Single-residue replacements in a minibinder against a Cenarchaeum helix-turn-helix regulator

The binder covers a surface formed by a helix and a neighbouring lysine-rich strand of the target, a helix-turn-helix transcriptional regulator from unclassified Cenarchaeum. Nothing here is measured: all structures and effects on binding are computed predictions.

Target sequence: MSRSISLLQLLKYDTTQKILVALADAESRALLLATIKDEKSAAELSEELHIPLSSVYKKLSTLVDLALMEVTRIDVEPRGRKKFKLYKSRIAKAEIRIEGSKPETILELAPN

Starting 65-residue minibinder: MKGMTREEKKEVFKEIIRYYLDQGSNIEDAALEVLAIIDEIAEDDEDFNMLASILDEAIIELMNR

At the start, the binder's Ala31, Leu32, Leu35, Asp56 and Ile59 meet the target helix at Leu53, Ser54, Tyr57 and Ser61. Binder Gly24 and residues 26 to 29 follow the target strand from Lys83 to Lys85, while binder Leu21, Leu62 and Met63 gather around target Lys82.

Candidate 1. The replacement is p.Ala31Met, and the prediction is strongly destabilizing for binding. Ala31, in the binder's second helix, rests against target Tyr57; with methionine, no reliable complex emerges. There is probably little room beside the aromatic ring for more than a methyl group.

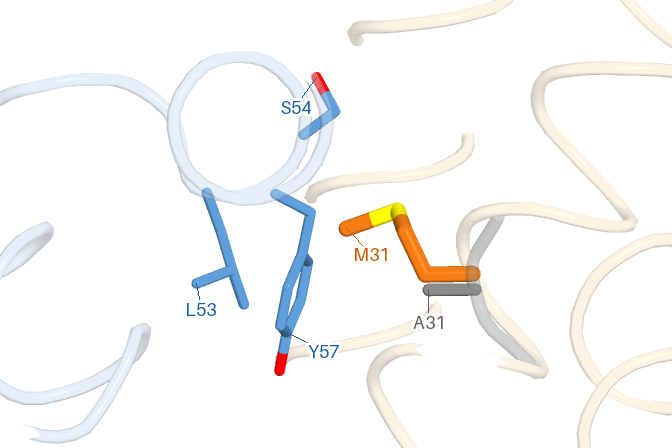
The p.Ala31Met site, with the old side chain in gray, the new one in orange, and target Leu53, Ser54 and Tyr57 in blue. These views use one predicted model apiece and draw its polar contacts as dashes; only those that persist from model to model count as bonds in the text.

Candidate 2. Built from the starting design, the p.Met63Leu variant is predicted to be the weaker binder. Met63, in the binder's third helix, lies against target Lys82, whereas the leucine variant cannot be placed with confidence. A flexible, unbranched methionine may follow the lysine's hydrocarbon stem better than leucine can.

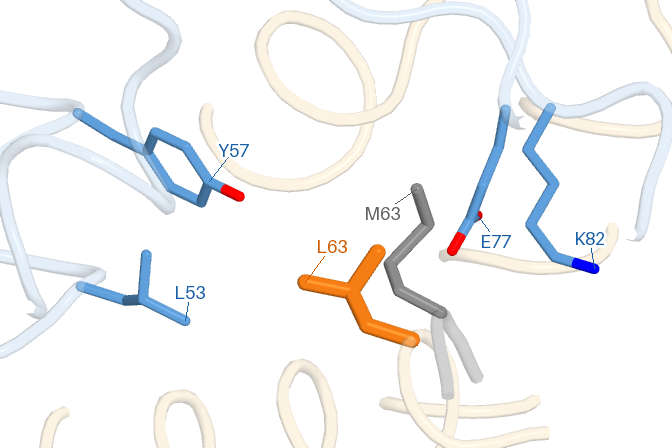
The p.Met63Leu site with target Leu53, Tyr57, Glu77 and Lys82.

Candidate 3. Placed in the starting design, p.Met63His appears highly unfavorable to modelled binding. The methionine that meets target Lys82 is again removed, and the binding arrangement again becomes uncertain. A rigid, more polar ring is plausibly an even poorer substitute than leucine, and Met63 stays.

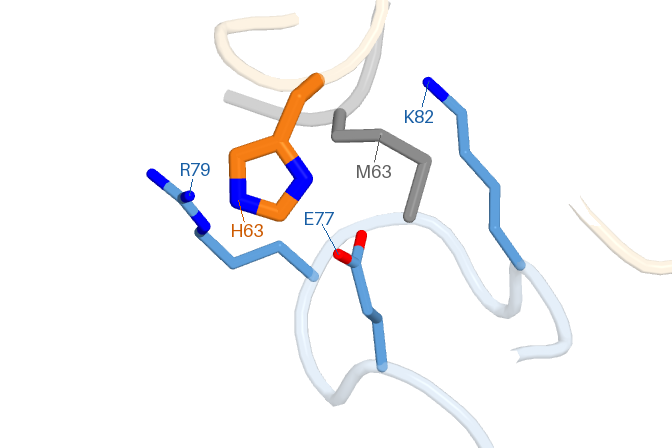
The p.Met63His site with target Glu77, Arg79 and Lys82.

Candidate 4. Incorporating p.Asn26Asp is expected to boost affinity greatly. Asn26, in the loop before the binder's second helix, touches target Lys83 and Lys85. Aspartate keeps both contacts and adds a salt bridge to Lys85, so the gain likely comes from setting a negative charge beside the lysines with almost no change in shape. This becomes the best design so far.

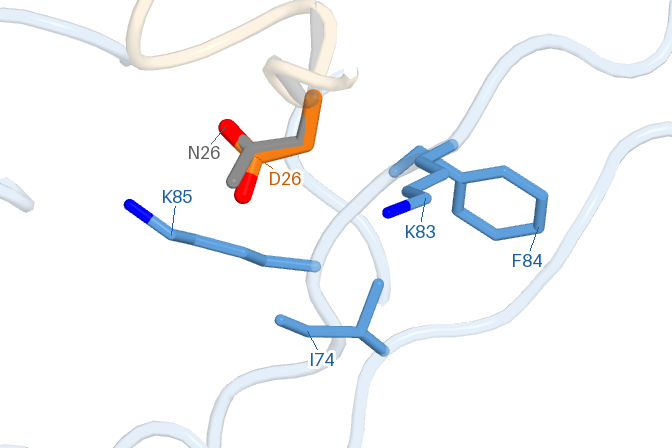
The p.Asn26Asp site with target Ile74, Lys83, Phe84 and Lys85.

Candidate 5. In the prediction, p.Asp56Val renders the binder far less potent than the best design so far. Asp56, in the binder's third helix, contacts target Leu53 and Ser54 and hydrogen-bonds to both the backbone and the side chain of Ser54. Valine's side chain can make neither bond, which may be why no dependable complex results.

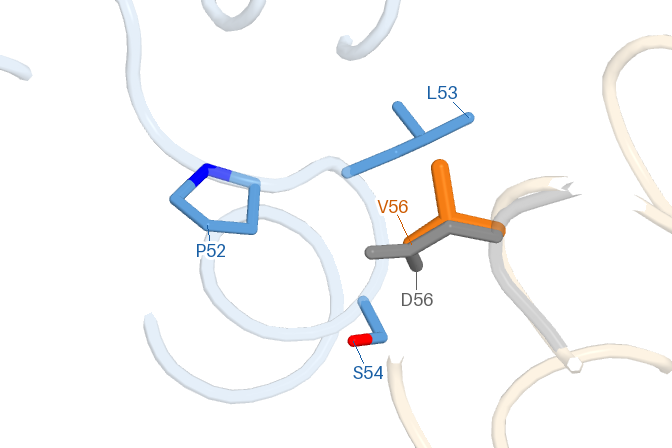
The p.Asp56Val variant laid onto the earlier design's pose, with target Pro52, Leu53 and Ser54.

Candidate 6. For p.Asp29Glu, the computed verdict is strongly destabilizing for binding. Asp29, in the binder's second helix, forms a salt bridge with target Lys85, which glutamate only grazes. Binder Glu28 gains a hydrogen bond to target Tyr87, but the binder loses the contacts of Leu21 with Lys82 and Asp26 with Lys85, along with Ile27's backbone bond to Lys83. The extra methylene seems to unsettle the fit along the target strand despite the conserved charge.

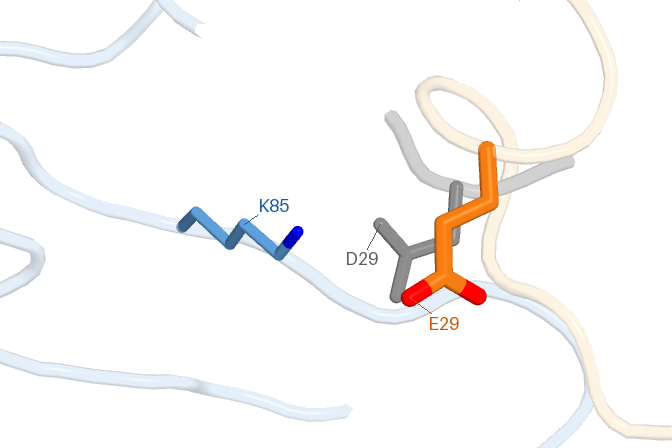
The p.Asp29Glu site with target Lys85.

Candidate 7. The p.Leu35Tyr variant, built from the best design so far, is predicted to be much the weaker binder. Leu35, in the binder's second helix, sits against target Ser54, while the tyrosine variant finds no convincing placement. Its ring may be too bulky so close to the target helix.

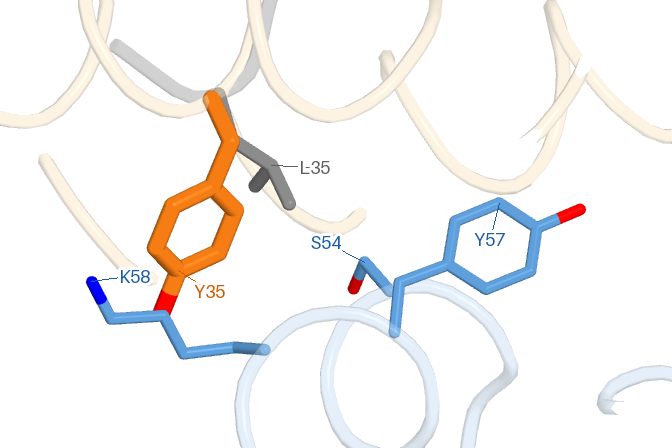
The p.Leu35Tyr site with target Ser54, Tyr57 and Lys58.

Candidate 8. It seems that p.Leu62Val, placed in the best design so far, is favorable to predicted binding. Leu62, late in the binder's third helix, hydrogen-bonds to target Lys82 through its backbone. Valine keeps that bond and also nestles against the lysine, although binder Asp56 loses its packing against target Ser54. The smaller side chain may allow a closer fit at Lys82, and Val62 is carried forward with Asp26.

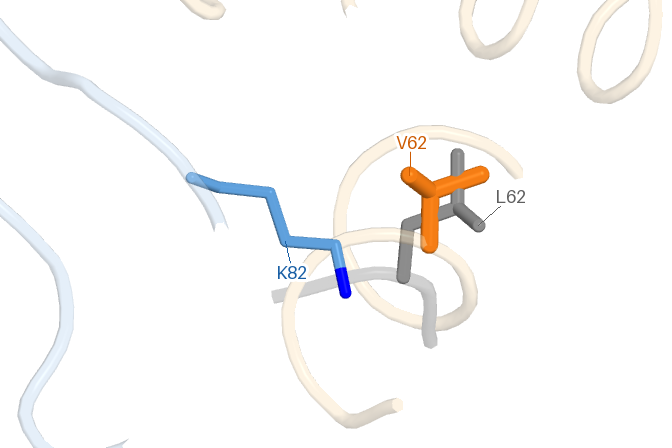
The p.Leu62Val site with target Lys82.

Candidate 9. Incorporating p.Leu32Phe is expected to reduce affinity sharply. Both residues reach target Ser61 from the binder's second helix, but with phenylalanine, binder Leu35 loses contact with target Ser54 while binder Asp56 regains its packing there. The larger ring possibly shifts how the binder sits on the target helix.

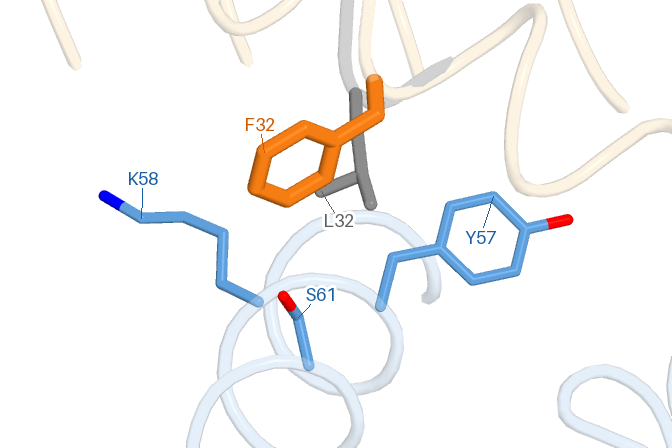
The p.Leu32Phe site with target Tyr57, Lys58 and Ser61.

Candidate 10. As modelled, p.Asp56Met renders the binder far less potent. It removes the carboxylate that hydrogen-bonds to target Ser54, and the complex is left poorly defined. Since both a short and a long nonpolar residue fare badly here, the polar bonds are probably what matters.

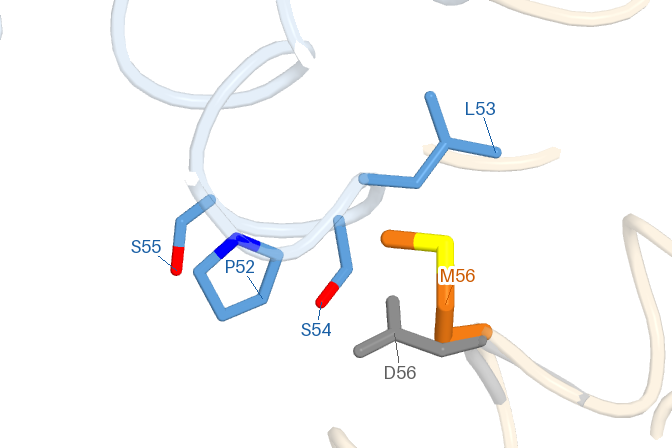
The p.Asp56Met variant laid onto the earlier design's pose, with target Pro52, Leu53, Ser54 and Ser55.

Candidate 11. The replacement is p.Arg65Lys, and the prediction is roughly neutral for binding. The binder's terminal Arg65 makes a backbone hydrogen bond to target Lys82. Lysine holds no consistent contact, and binder Val62 also loses its backbone bond to Lys82, which suggests that neither bond contributes much. Arg65 is retained.

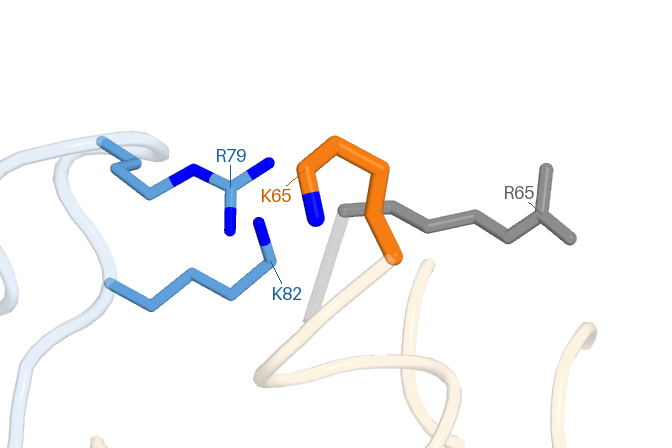
The p.Arg65Lys site with target Arg79 and Lys82.

Candidate 12. Made from the best design so far, the p.Glu28Leu variant is computed to be a far weaker binder. Glu28, early in the binder's second helix, lies among target Tyr57, Phe84 and Lys85 and hydrogen-bonds to the Lys85 backbone. Leucine gives no trustworthy arrangement, plausibly because its side chain cannot accept that bond.

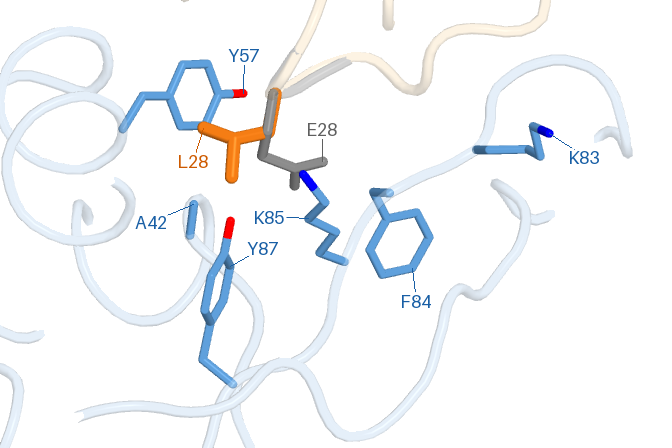
The p.Glu28Leu variant laid onto the earlier design's pose, with target Tyr57, Phe84, Lys85 and Tyr87.

Candidate 13. In the best design so far, p.Asp26Tyr appears unfavorable to predicted binding. Tyrosine keeps the binder loop's contacts with target Lys83 and Lys85 and reaches Ile74, but gives up the salt bridge to Lys85. Binder Arg65 also comes near the like charges of target Arg79, Arg81 and Lys82. The added packing apparently fails to offset the poorer electrostatics.

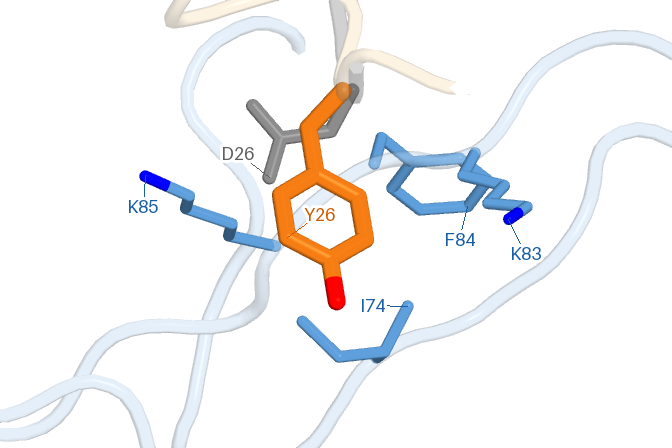
The p.Asp26Tyr site with target Ile74, Lys83, Phe84 and Lys85.

Candidate 14. Incorporating p.Glu28Met is expected to reduce affinity greatly. Methionine has roughly glutamate's reach but lacks the carboxylate that bonds to the backbone of target Lys85, and the binder's placement becomes unreliable. Together with the leucine result, this suggests that nonpolar contact alone is insufficient here.

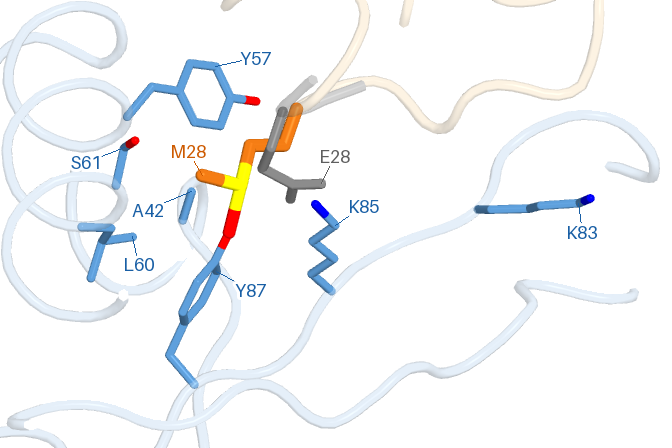
The p.Glu28Met site with target Ala42, Tyr57, Lys85 and Tyr87.

Candidate 15. By prediction, p.Leu32Glu renders the binder much less potent. Glutamate scarcely reaches target Ser61, against which leucine rests. Binder Leu35 and Met63 lose contact with target Ser54 and Glu77, respectively, though binder Asp56 regains packing against Ser54. With phenylalanine also disfavored, this position seems to need a nonpolar side chain of moderate size.

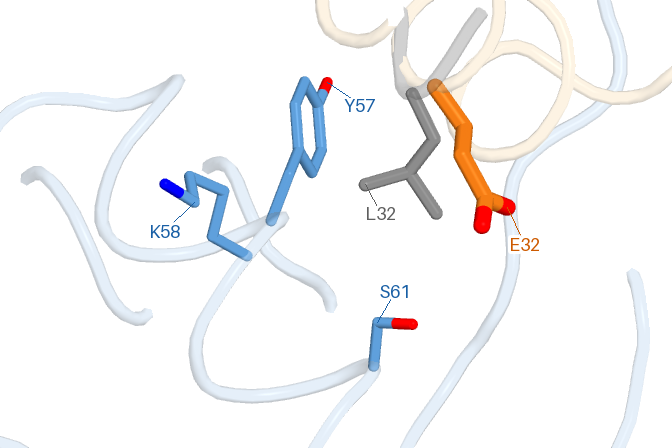
The p.Leu32Glu site with target Tyr57, Lys58 and Ser61.

Candidate 16. For p.Val62Tyr, the computed verdict is strongly destabilizing for binding. Tyrosine still leans on target Lys82 but lacks valine's backbone hydrogen bond to it. That bond also disappears in candidate 11 at no evident cost, so the contacts alone do not explain the drop; the ring's bulk may contribute.

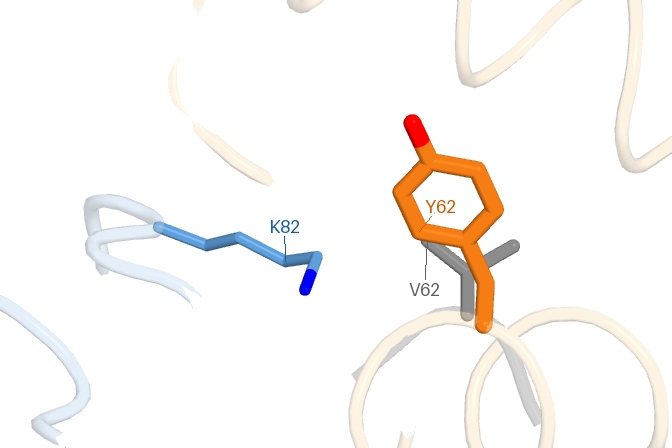
The p.Val62Tyr site with target Lys82.

Candidate 17. Built from the best design so far, the p.Glu28Asp variant is predicted to be much the stronger binder. Aspartate keeps the contacts with target Tyr57 and Lys85, including the bond to the Lys85 backbone, and exchanges contact with Phe84 for packing and a hydrogen bond with Tyr87. Binder Asp26 loses its salt bridge to Lys85, and binder Val62 its backbone bond to Lys82. The shorter acid presumably fits well enough to outweigh these losses, and it is kept.

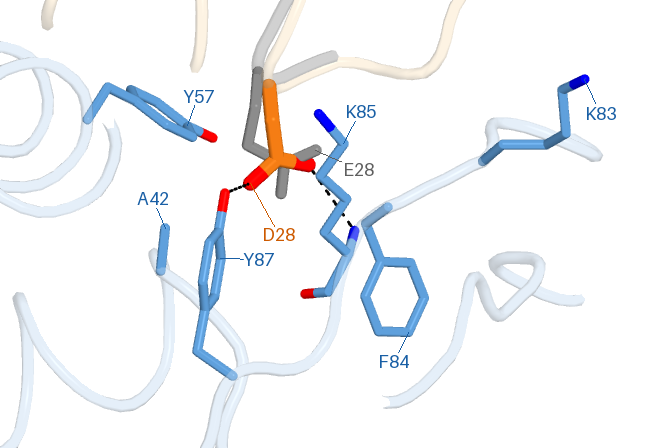
The p.Glu28Asp site with target Tyr57, Phe84, Lys85 and Tyr87.

The best design overall combines p.Asn26Asp, p.Glu28Asp and p.Leu62Val. Its interface is modelled with confidence, and it is predicted to bind far better than the starting design.

Final sequence: MKGMTREEKKEVFKEIIRYYLDQGSDIDDAALEVLAIIDEIAEDDEDFNMLASILDEAIIEVMNR

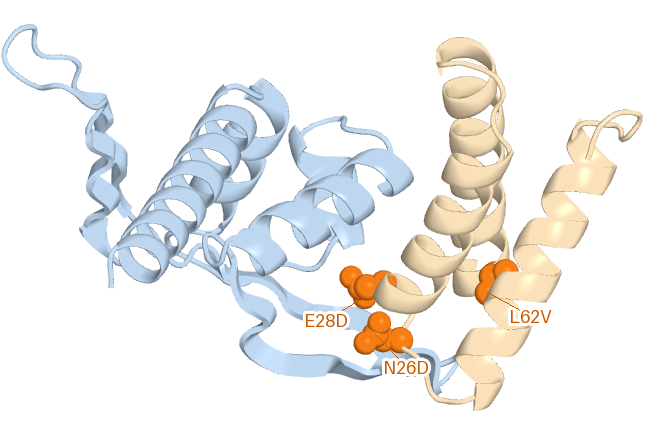
The whole final complex, with the target in pale blue, the binder in pale orange and the side chains that differ from the start as orange spheres.

Along the target's basic strand, the predictions favor short acidic side chains on the binder: Asp26 beside Lys83 and Lys85, Asp28 bonded to Tyr87 and the Lys85 backbone, and Asp29 paired with the charge of Lys85. Length appears to matter as well as charge, since aspartate far outranks glutamate at both 28 and 29. Binder Gly24 and Ile27, which are not varied, add backbone hydrogen bonds to target Lys83.

On the target helix, the predictions favor binder Asp56 as a hydrogen-bond partner for Ser54, a small Ala31 against Tyr57, and leucines at 32 and 35, with the untested Ile59 and Ile60 covering target Leu53. Near target Lys82, they favor a compact Val62 and a flexible Met63, while arginine and lysine serve about equally at 65. They argue against nonpolar replacements at binder positions 28 and 56, glutamate at 32, methionine at 31, leucine or histidine at 63, and aromatic rings at 26, 32, 35 and 62.